The target is the acyl-CoA thioesterase YbgC from Helicobacter.

Target sequence: MRCRVYYEDTDSEGVVYHANYLKYCERARSEFFFKQNVLPENEEGVFVIRSIKADFFTPASLGQVLEIRTQIKELRKVFVVLFQEIYCIQNASLEPMKPFKVFASEIKFGFVNRSTYSPIAIPKLFKELLNAI

Starting minibinder: GDVVAEAVPRPGEILVVDVAFRHPRTGRPVRERLDIPVTGFNPNAENPRVRVRLRLTPEGVLDIDLEQDPENRQSFEFNLGPH

Predicted complex (target, then binder):
């Protein structure tokens, strides 16, 4: 998934707010479901975040193009762990550049009952969509 | 050093983490704001409150732990290096 950095994404120093990298990552992982016309929830359950480990490297700035890369690290009965990275792959200018790493995170999701929030099994369809990442 | 702080938001609230410190390894000033939705916790639980513990490690990692009960926990580790 690719996106551009706009004014609304940047702080007074012209770099992307750290929290926005988490938002870019969320959009990227949600798109694996939306591309198949599937919501990442059903009548019984929903994914919830259990943990995020995040590293911030060279910050991105206005007009740059970012690429969000997502990998499955682990998929179990009631949880999934994703590894997501963000690279800057293009400046706003036409000059060539070497891509550089902006952000990395490891994110664990549990699947829980919508009423009790107790862990429940990830639906087979959702496991299939996750395995296709 | 470590800084420890606690808060008790309810599920559905936004935990605003606004921190300012000198990075313990580099000495550079760091200022960040993180808006963390308190989600994934049962709002209808007998005790719906979510305990939040915030700690800055000697390595410059911001640790945020949320717990409603022993089986409902969330954790965040942010390595807030200088720009």
């Amino acid at each position: 998934m690719r996106c551009r950095v706009y004014y609304e994404d940047t702080d007074s120093e012209g770099v992307v707010y750290h929290a926005n990298y988490l938002k870019y990552c969320e959009r990227a992982r949600s798109e694996f479901f939306f591309k198949q016309n599937v919501l990442p929830e059903n009548e019984e359950g929903v994914f919830v975040i259990r943990s995020i480990k995040a590293d911030f490297f060279t910050p991105a700035s206005l007009g740059q193009v970012l690429e969000i890369r997502t990998q499955i690290k682990e998929l179990r009965k009631v949880f999934v762990v994703l590894f997501q990275e963000i690279y800057c792959i293009q400046n706003a200018s036409l000059e060539p550049m070497k891509p550089f790493k902006v952000f990395a995170s490891e994110i664990k999701f549990g699947f829980v009952n919508r009423s009790t929030y107790s862990p429940i099994a990830i639906p087979k369809l959702f496991k299939e969509l996750l395995n296709a990442i | 050093g470590d800084v420890v702080a606690e808060a008790v938001p309810r599920p559905g609230e936004i935990l605003v983490v606004d921190v300012a410190f000198r990075h313990p390894r580099t000495g550079r000033p760091v200022r960040e704001r993180l808006d963390i939705p308190v989600t994934g916790f049962n709002p209808n639980a007998e005790n719906p409150r979510v305990r939040v513990r915030l700690r800055l490690t000697p390595e410059g990692v911001l640790d945020i732990d949320l717990e409603q009960d022993p089986e409902n926990r969330q954790s965040f580790e942010f390595n807030l290096g200088p720009h």

All structures and binding effects described here were computed rather than measured, so they remain predictions, however plausible.

## Variant 1

With G40A/N42M/P43V/L80T, predicted binding weakened relative to the starting design. Binder N42 had hydrogen-bonded to the backbone of target T116 and, along with P43, rested against target Y117, while binder L80 lay against target F56. None of the replacements held a steady contact, and the binder shifted. New contacts, including a salt bridge from binder D35 to target K23, apparently did not compensate.

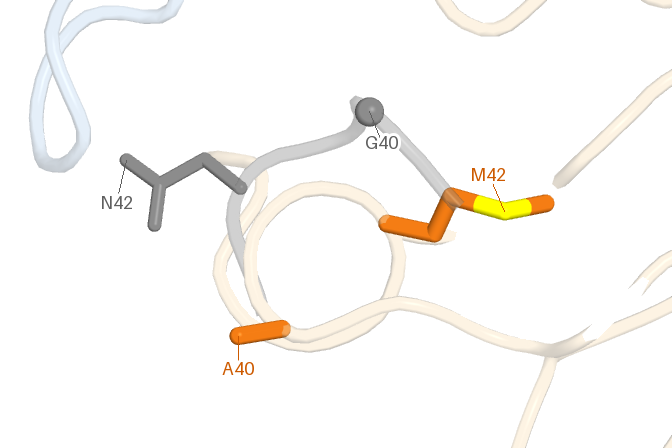
N42M and G40A, with the old binder overlaid on the new pose; old side chains are gray, new ones orange and target residues blue, though none is close enough to appear here. The close-ups each come from a single predicted structure, whose polar contacts are dashed; some don't hold up in repeat predictions, and the text doesn't count them.

## Variant 2

Consider R73G/S75D/E77M: predicted affinity fell far below that of the parent sequence (the best design so far), and no reliable pose emerged. Binder S75 and E77 had paired their backbones with target R50, I52 and A54, joining strand to strand. Glycine and aspartate are poor strand formers and may have undermined that pairing.

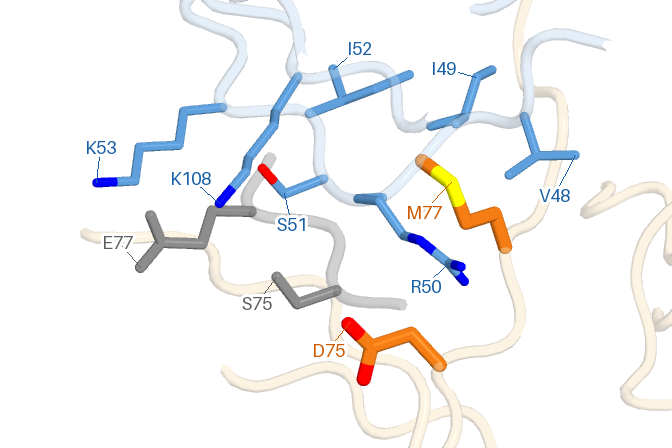
E77M and S75D on the earlier pose, beside target V48 through K53 and K108.

## Variant 3

Applied to the parent sequence, G40Q/F78H strongly disfavored binding in the prediction, leaving the pose uncertain. Binder F78 had nestled against target L22, A54 and F56, a hydrophobic patch that probably suits the more polar histidine poorly. Glutamine could also have crowded the loop where binder G40 skimmed target V48, R50 and Y117.

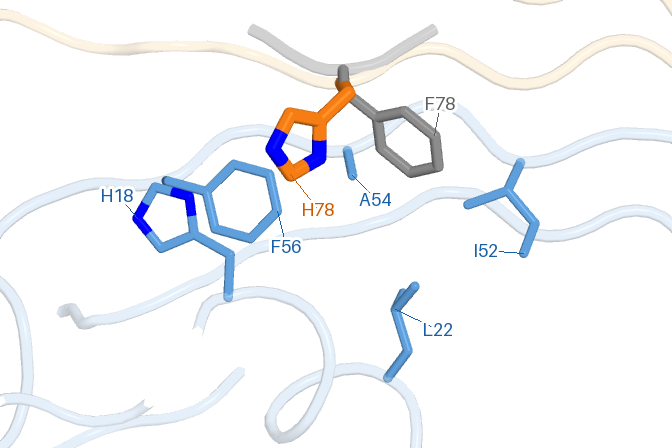
F78H on the earlier pose, among target H18, L22, I52, A54 and F56.

## Variant 4

The R49D/R73Y/F76L/L80F variant was predicted to bind better, and it became the parent sequence. Binder F80 kept the old leucine's contact with target F56 and also reached target H18, a plausible benefit of its broad ring. Binder L76 retained target I52 but gave up I49. Binder position 49 stayed clear of the target, and 73 still only grazed target R50. No single substitution could be credited.

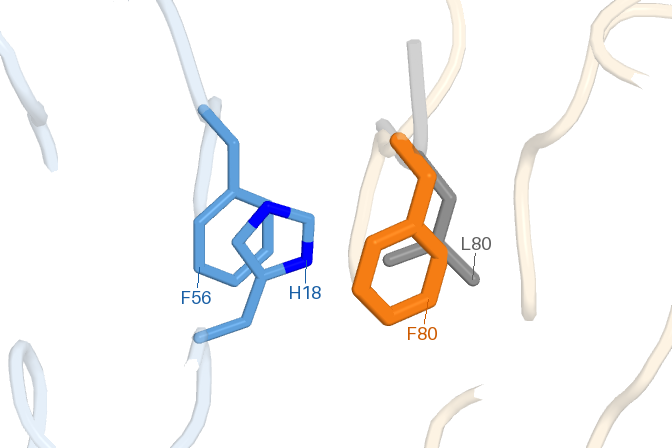
L80F beside target H18 and F56.

## Variant 5

For E32D/E71D/L76A, the computed result was a large loss of binding, in a different pose. Binder D32 preserved the hydrogen bond and packing with target H18, but D71 lost a faint contact with target R50, and A76 no longer reached target I52. Alanine may have been too small to cover that hydrophobic side chain.

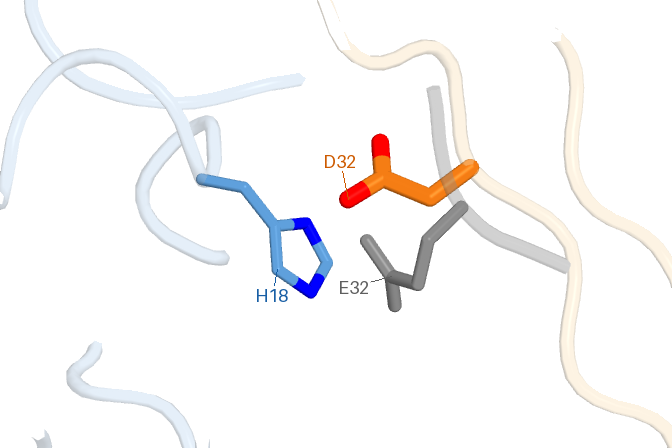
E32D near target H18, with the old binder overlaid on the new pose.

## Variant 6

With R31M/E32Y/R33Y/N72L, predicted binding weakened sharply, and the binder could not be placed with confidence. Of these binder residues, only E32 had made a substantial contact, hydrogen-bonding to target H18. Bulky tyrosines may have fitted poorly there, though without a dependable pose the cause stayed unclear.

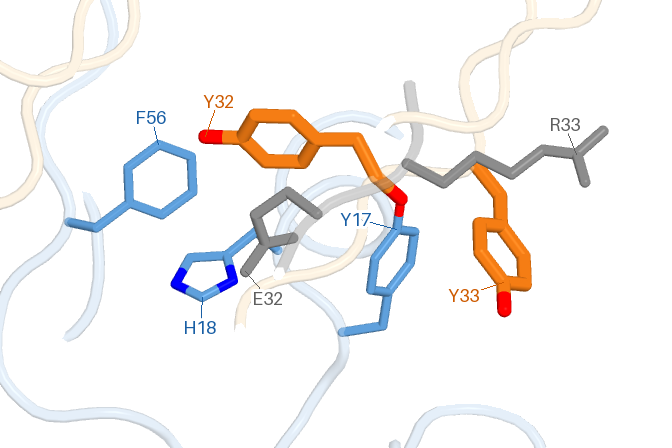
E32Y and R33Y near target Y17, H18 and F56.

## Variant 7

Consider F41A/E77Y/F80S/H83Y: expected affinity dropped steeply, again without a trustworthy pose. Serine removed the binder ring that had spanned target H18 and F56, one likely cost. The other substitutions altered binder side chains near target Y117, K53 and F57 and could also have contributed.

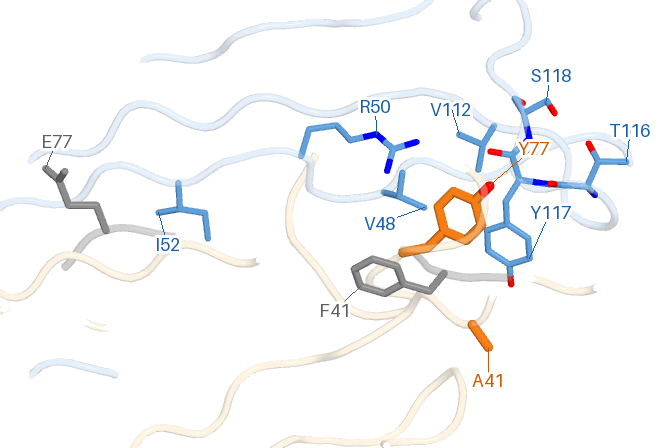
E77Y and F41A on the earlier pose, near target V48, R50, I52 and Y117.

## Variant 8

Applied to the parent sequence, V30E/S75T favored predicted binding, and both substitutions were carried forward. Binder position 30 made no lasting target contact before or after. Binder T75 kept the backbone pairing with target R50 and I52, and threonine's preference for strands may have steadied it. Elsewhere, binder L34 settled against target A19 and binder E71 gained a backbone hydrogen bond to target R50, while binder Q74 lost its bond to target I49.

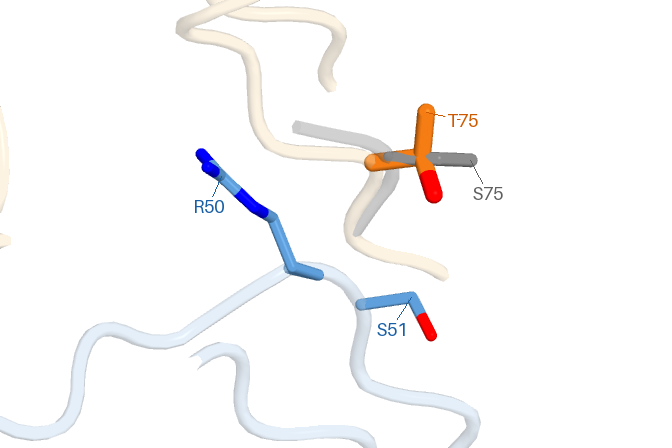
S75T beside target R50 and S51.

## Variant 9

The V4E/E32A/N72I variant bound better in the model and became the next parent sequence. Binder A32 traded a hydrogen bond to target H18 for packing, so that bond was evidently dispensable. Binder L34 now reached H18 too, perhaps because alanine left room. Binder I72 only brushed target R50, T116 and Y117, and E4 stayed off the interface. Binder G40 replaced E71 in bonding to target R50, and binder Q74 regained its bond to target I49.

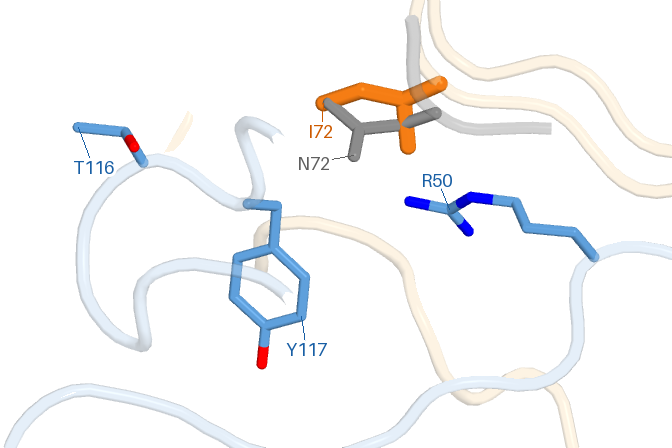
N72I near target R50, T116 and Y117.

## Variant 10

For R31Q/L34M/T75I, the computed result was a loss of binding relative to the parent sequence. Binder Q31 remained marginal, and I75 kept the strand pairing. Binder M34 held target A19 but lost H18, suggesting that branched leucine fitted better. Binder P82 also came away from target D55 and F56.

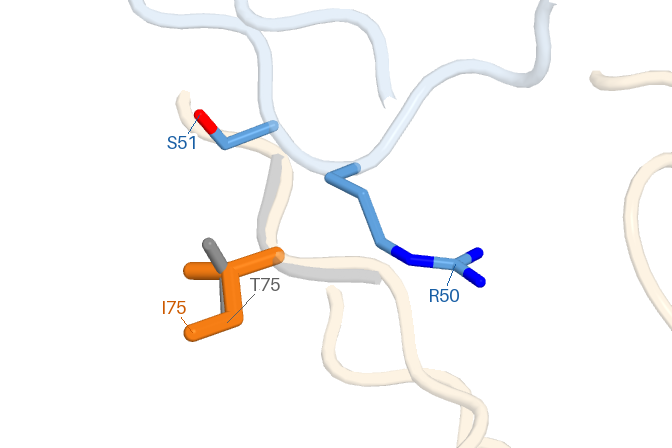
T75I beside target R50 and S51.

## Variant 11

With R33Y/I72Y/N79V, predicted binding weakened greatly. The local contacts did not explain this: binder Y72 gained a hydrogen bond to the target T116 backbone and packing against Y117, V79 kept its pairing with target A54 and F56, and Y33 stayed peripheral. Binder P82, however, lost its hold on target D55, F56 and F57, which may have mattered more.

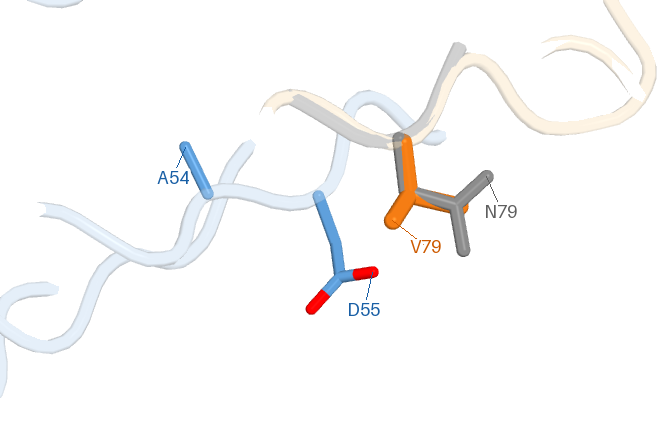
N79V beside target A54 and D55.

## Variant 12

Consider L34H/D35L/F78Y/F80L: predicted affinity was far lower than for the parent sequence. Binder H34 lost target A19, Y78 lost target L22, and L80 lost target H18, while position 35 stayed out of contact. Together the substitutions thinned the packing against the target's helical residues, probably by adding polar groups at 34 and 78 and removing the ring at 80.

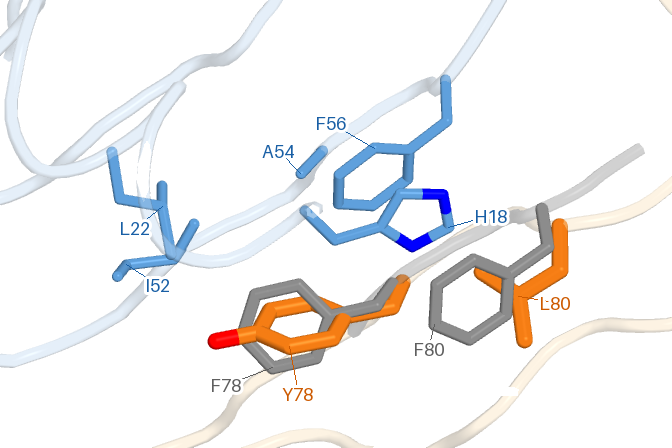
F78Y and F80L among target H18, L22, I52, A54 and F56.

## Variant 13

Applied to the parent sequence, Y73L/L76I/P82K heavily disfavored modelled binding. Binder L73 remained marginal, and I76 still met target I52. Binder K82 exchanged packing on target F56 for backbone hydrogen bonding, while binder G40 and Q74 lost contacts with target R50. Losing proline's rigidity may have hurt, but the cause was not isolated.

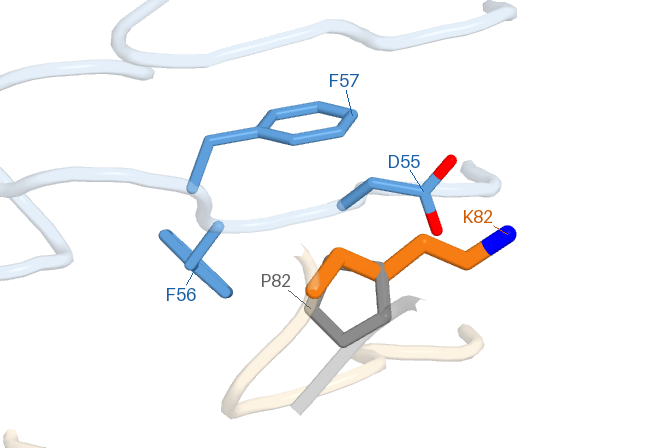
P82K beside target D55, F56 and F57.

## Variant 14

The N42S/E77D variant was predicted to bind worse. Binder S42 still touched target Y117, but the shorter side chain lost asparagine's hydrogen bond to the target S115 backbone. Binder D77 kept glutamate's contacts, although aspartate generally suits strands less well. Binder P82 again slipped off target D55 and F56.

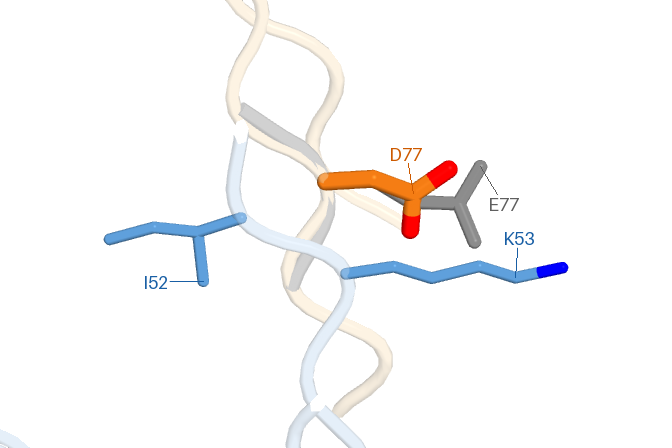
E77D beside target I52 and K53.

## Variant 15

For I72N/L76F, which restored both starting residues, the predicted result was a loss of binding. Binder F76 recovered target I49 alongside I52, and N72 remained peripheral, but binder P82 lost target D55, F56 and F57. Extra local contact did not ensure a better interface, and either reversal could have been responsible.

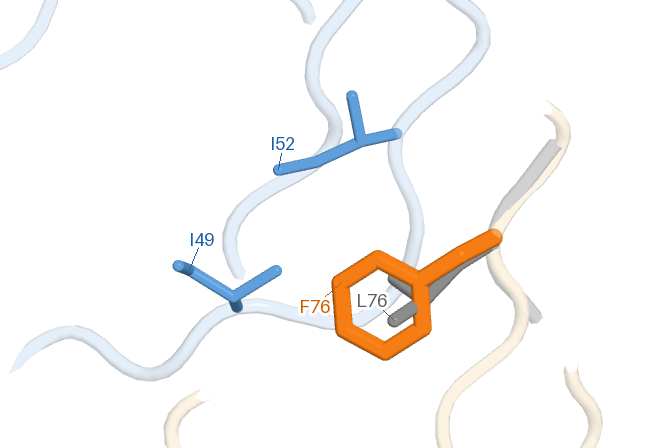
L76F beside target I49 and I52.

## Variant 16

With R31K/E77L, predicted binding was essentially unchanged, so the parent sequence was kept. Binder K31 grazed target H18 as arginine had. Binder L77 preserved the backbone pairing with target I52 and A54 and the packing against K53, suggesting that a negative charge was not essential there.

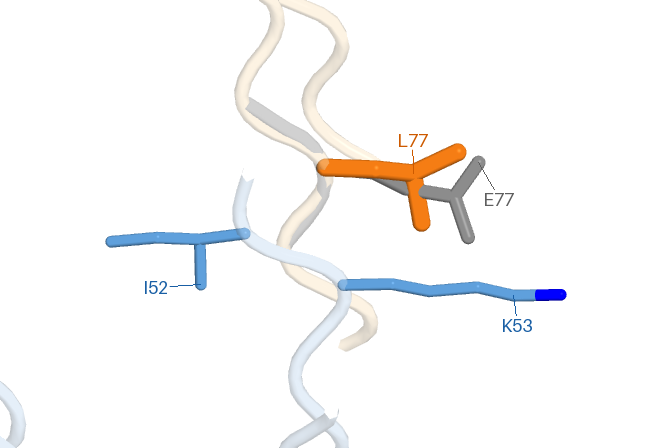
E77L beside target I52 and K53.

## The final design

The best design was variant 9, which also carried the substitutions of variants 4 and 8. It was predicted to bind far better than the starting design, with a confidently modelled interface.

Final sequence: GDVEAEAVPRPGEILVVDVAFRHPRTGRPERARLDIPVTGFNPNAENPDVRVRLRLTPEGVLDIDLEQDPEIYQTLEFNFGPH

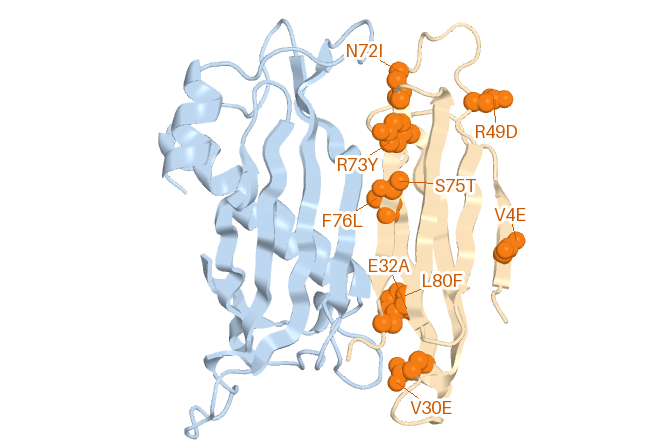
The final complex, with the target pale blue, the binder pale orange and side chains that differ from the start as orange spheres.

## What this target wants

The predictions favor a binder strand, residues 74 to 79, paired along target I49 to F56. Threonine suited binder position 75, and 77 accepted glutamate or leucine. The favored hydrophobic side chains were binder L76 against target I52, F78 against target L22, A54 and F56, and F80 across target H18 and F56.

Around that strand, the predictions favor a small A32 and a branched L34 on the binder near target H18 and A19. They also favor keeping binder G40 by target R50, N42 and P43 by target S115 and Y117, and P82 against target D55 to F57, where contact eroded in several weaker variants.

They argue against glycine or aspartate in and beside the pairing strand, polar rings at binder 34 or 78, and shrinking 76 or 80. Because substitutions always came in groups, each of these preferences remains an inference.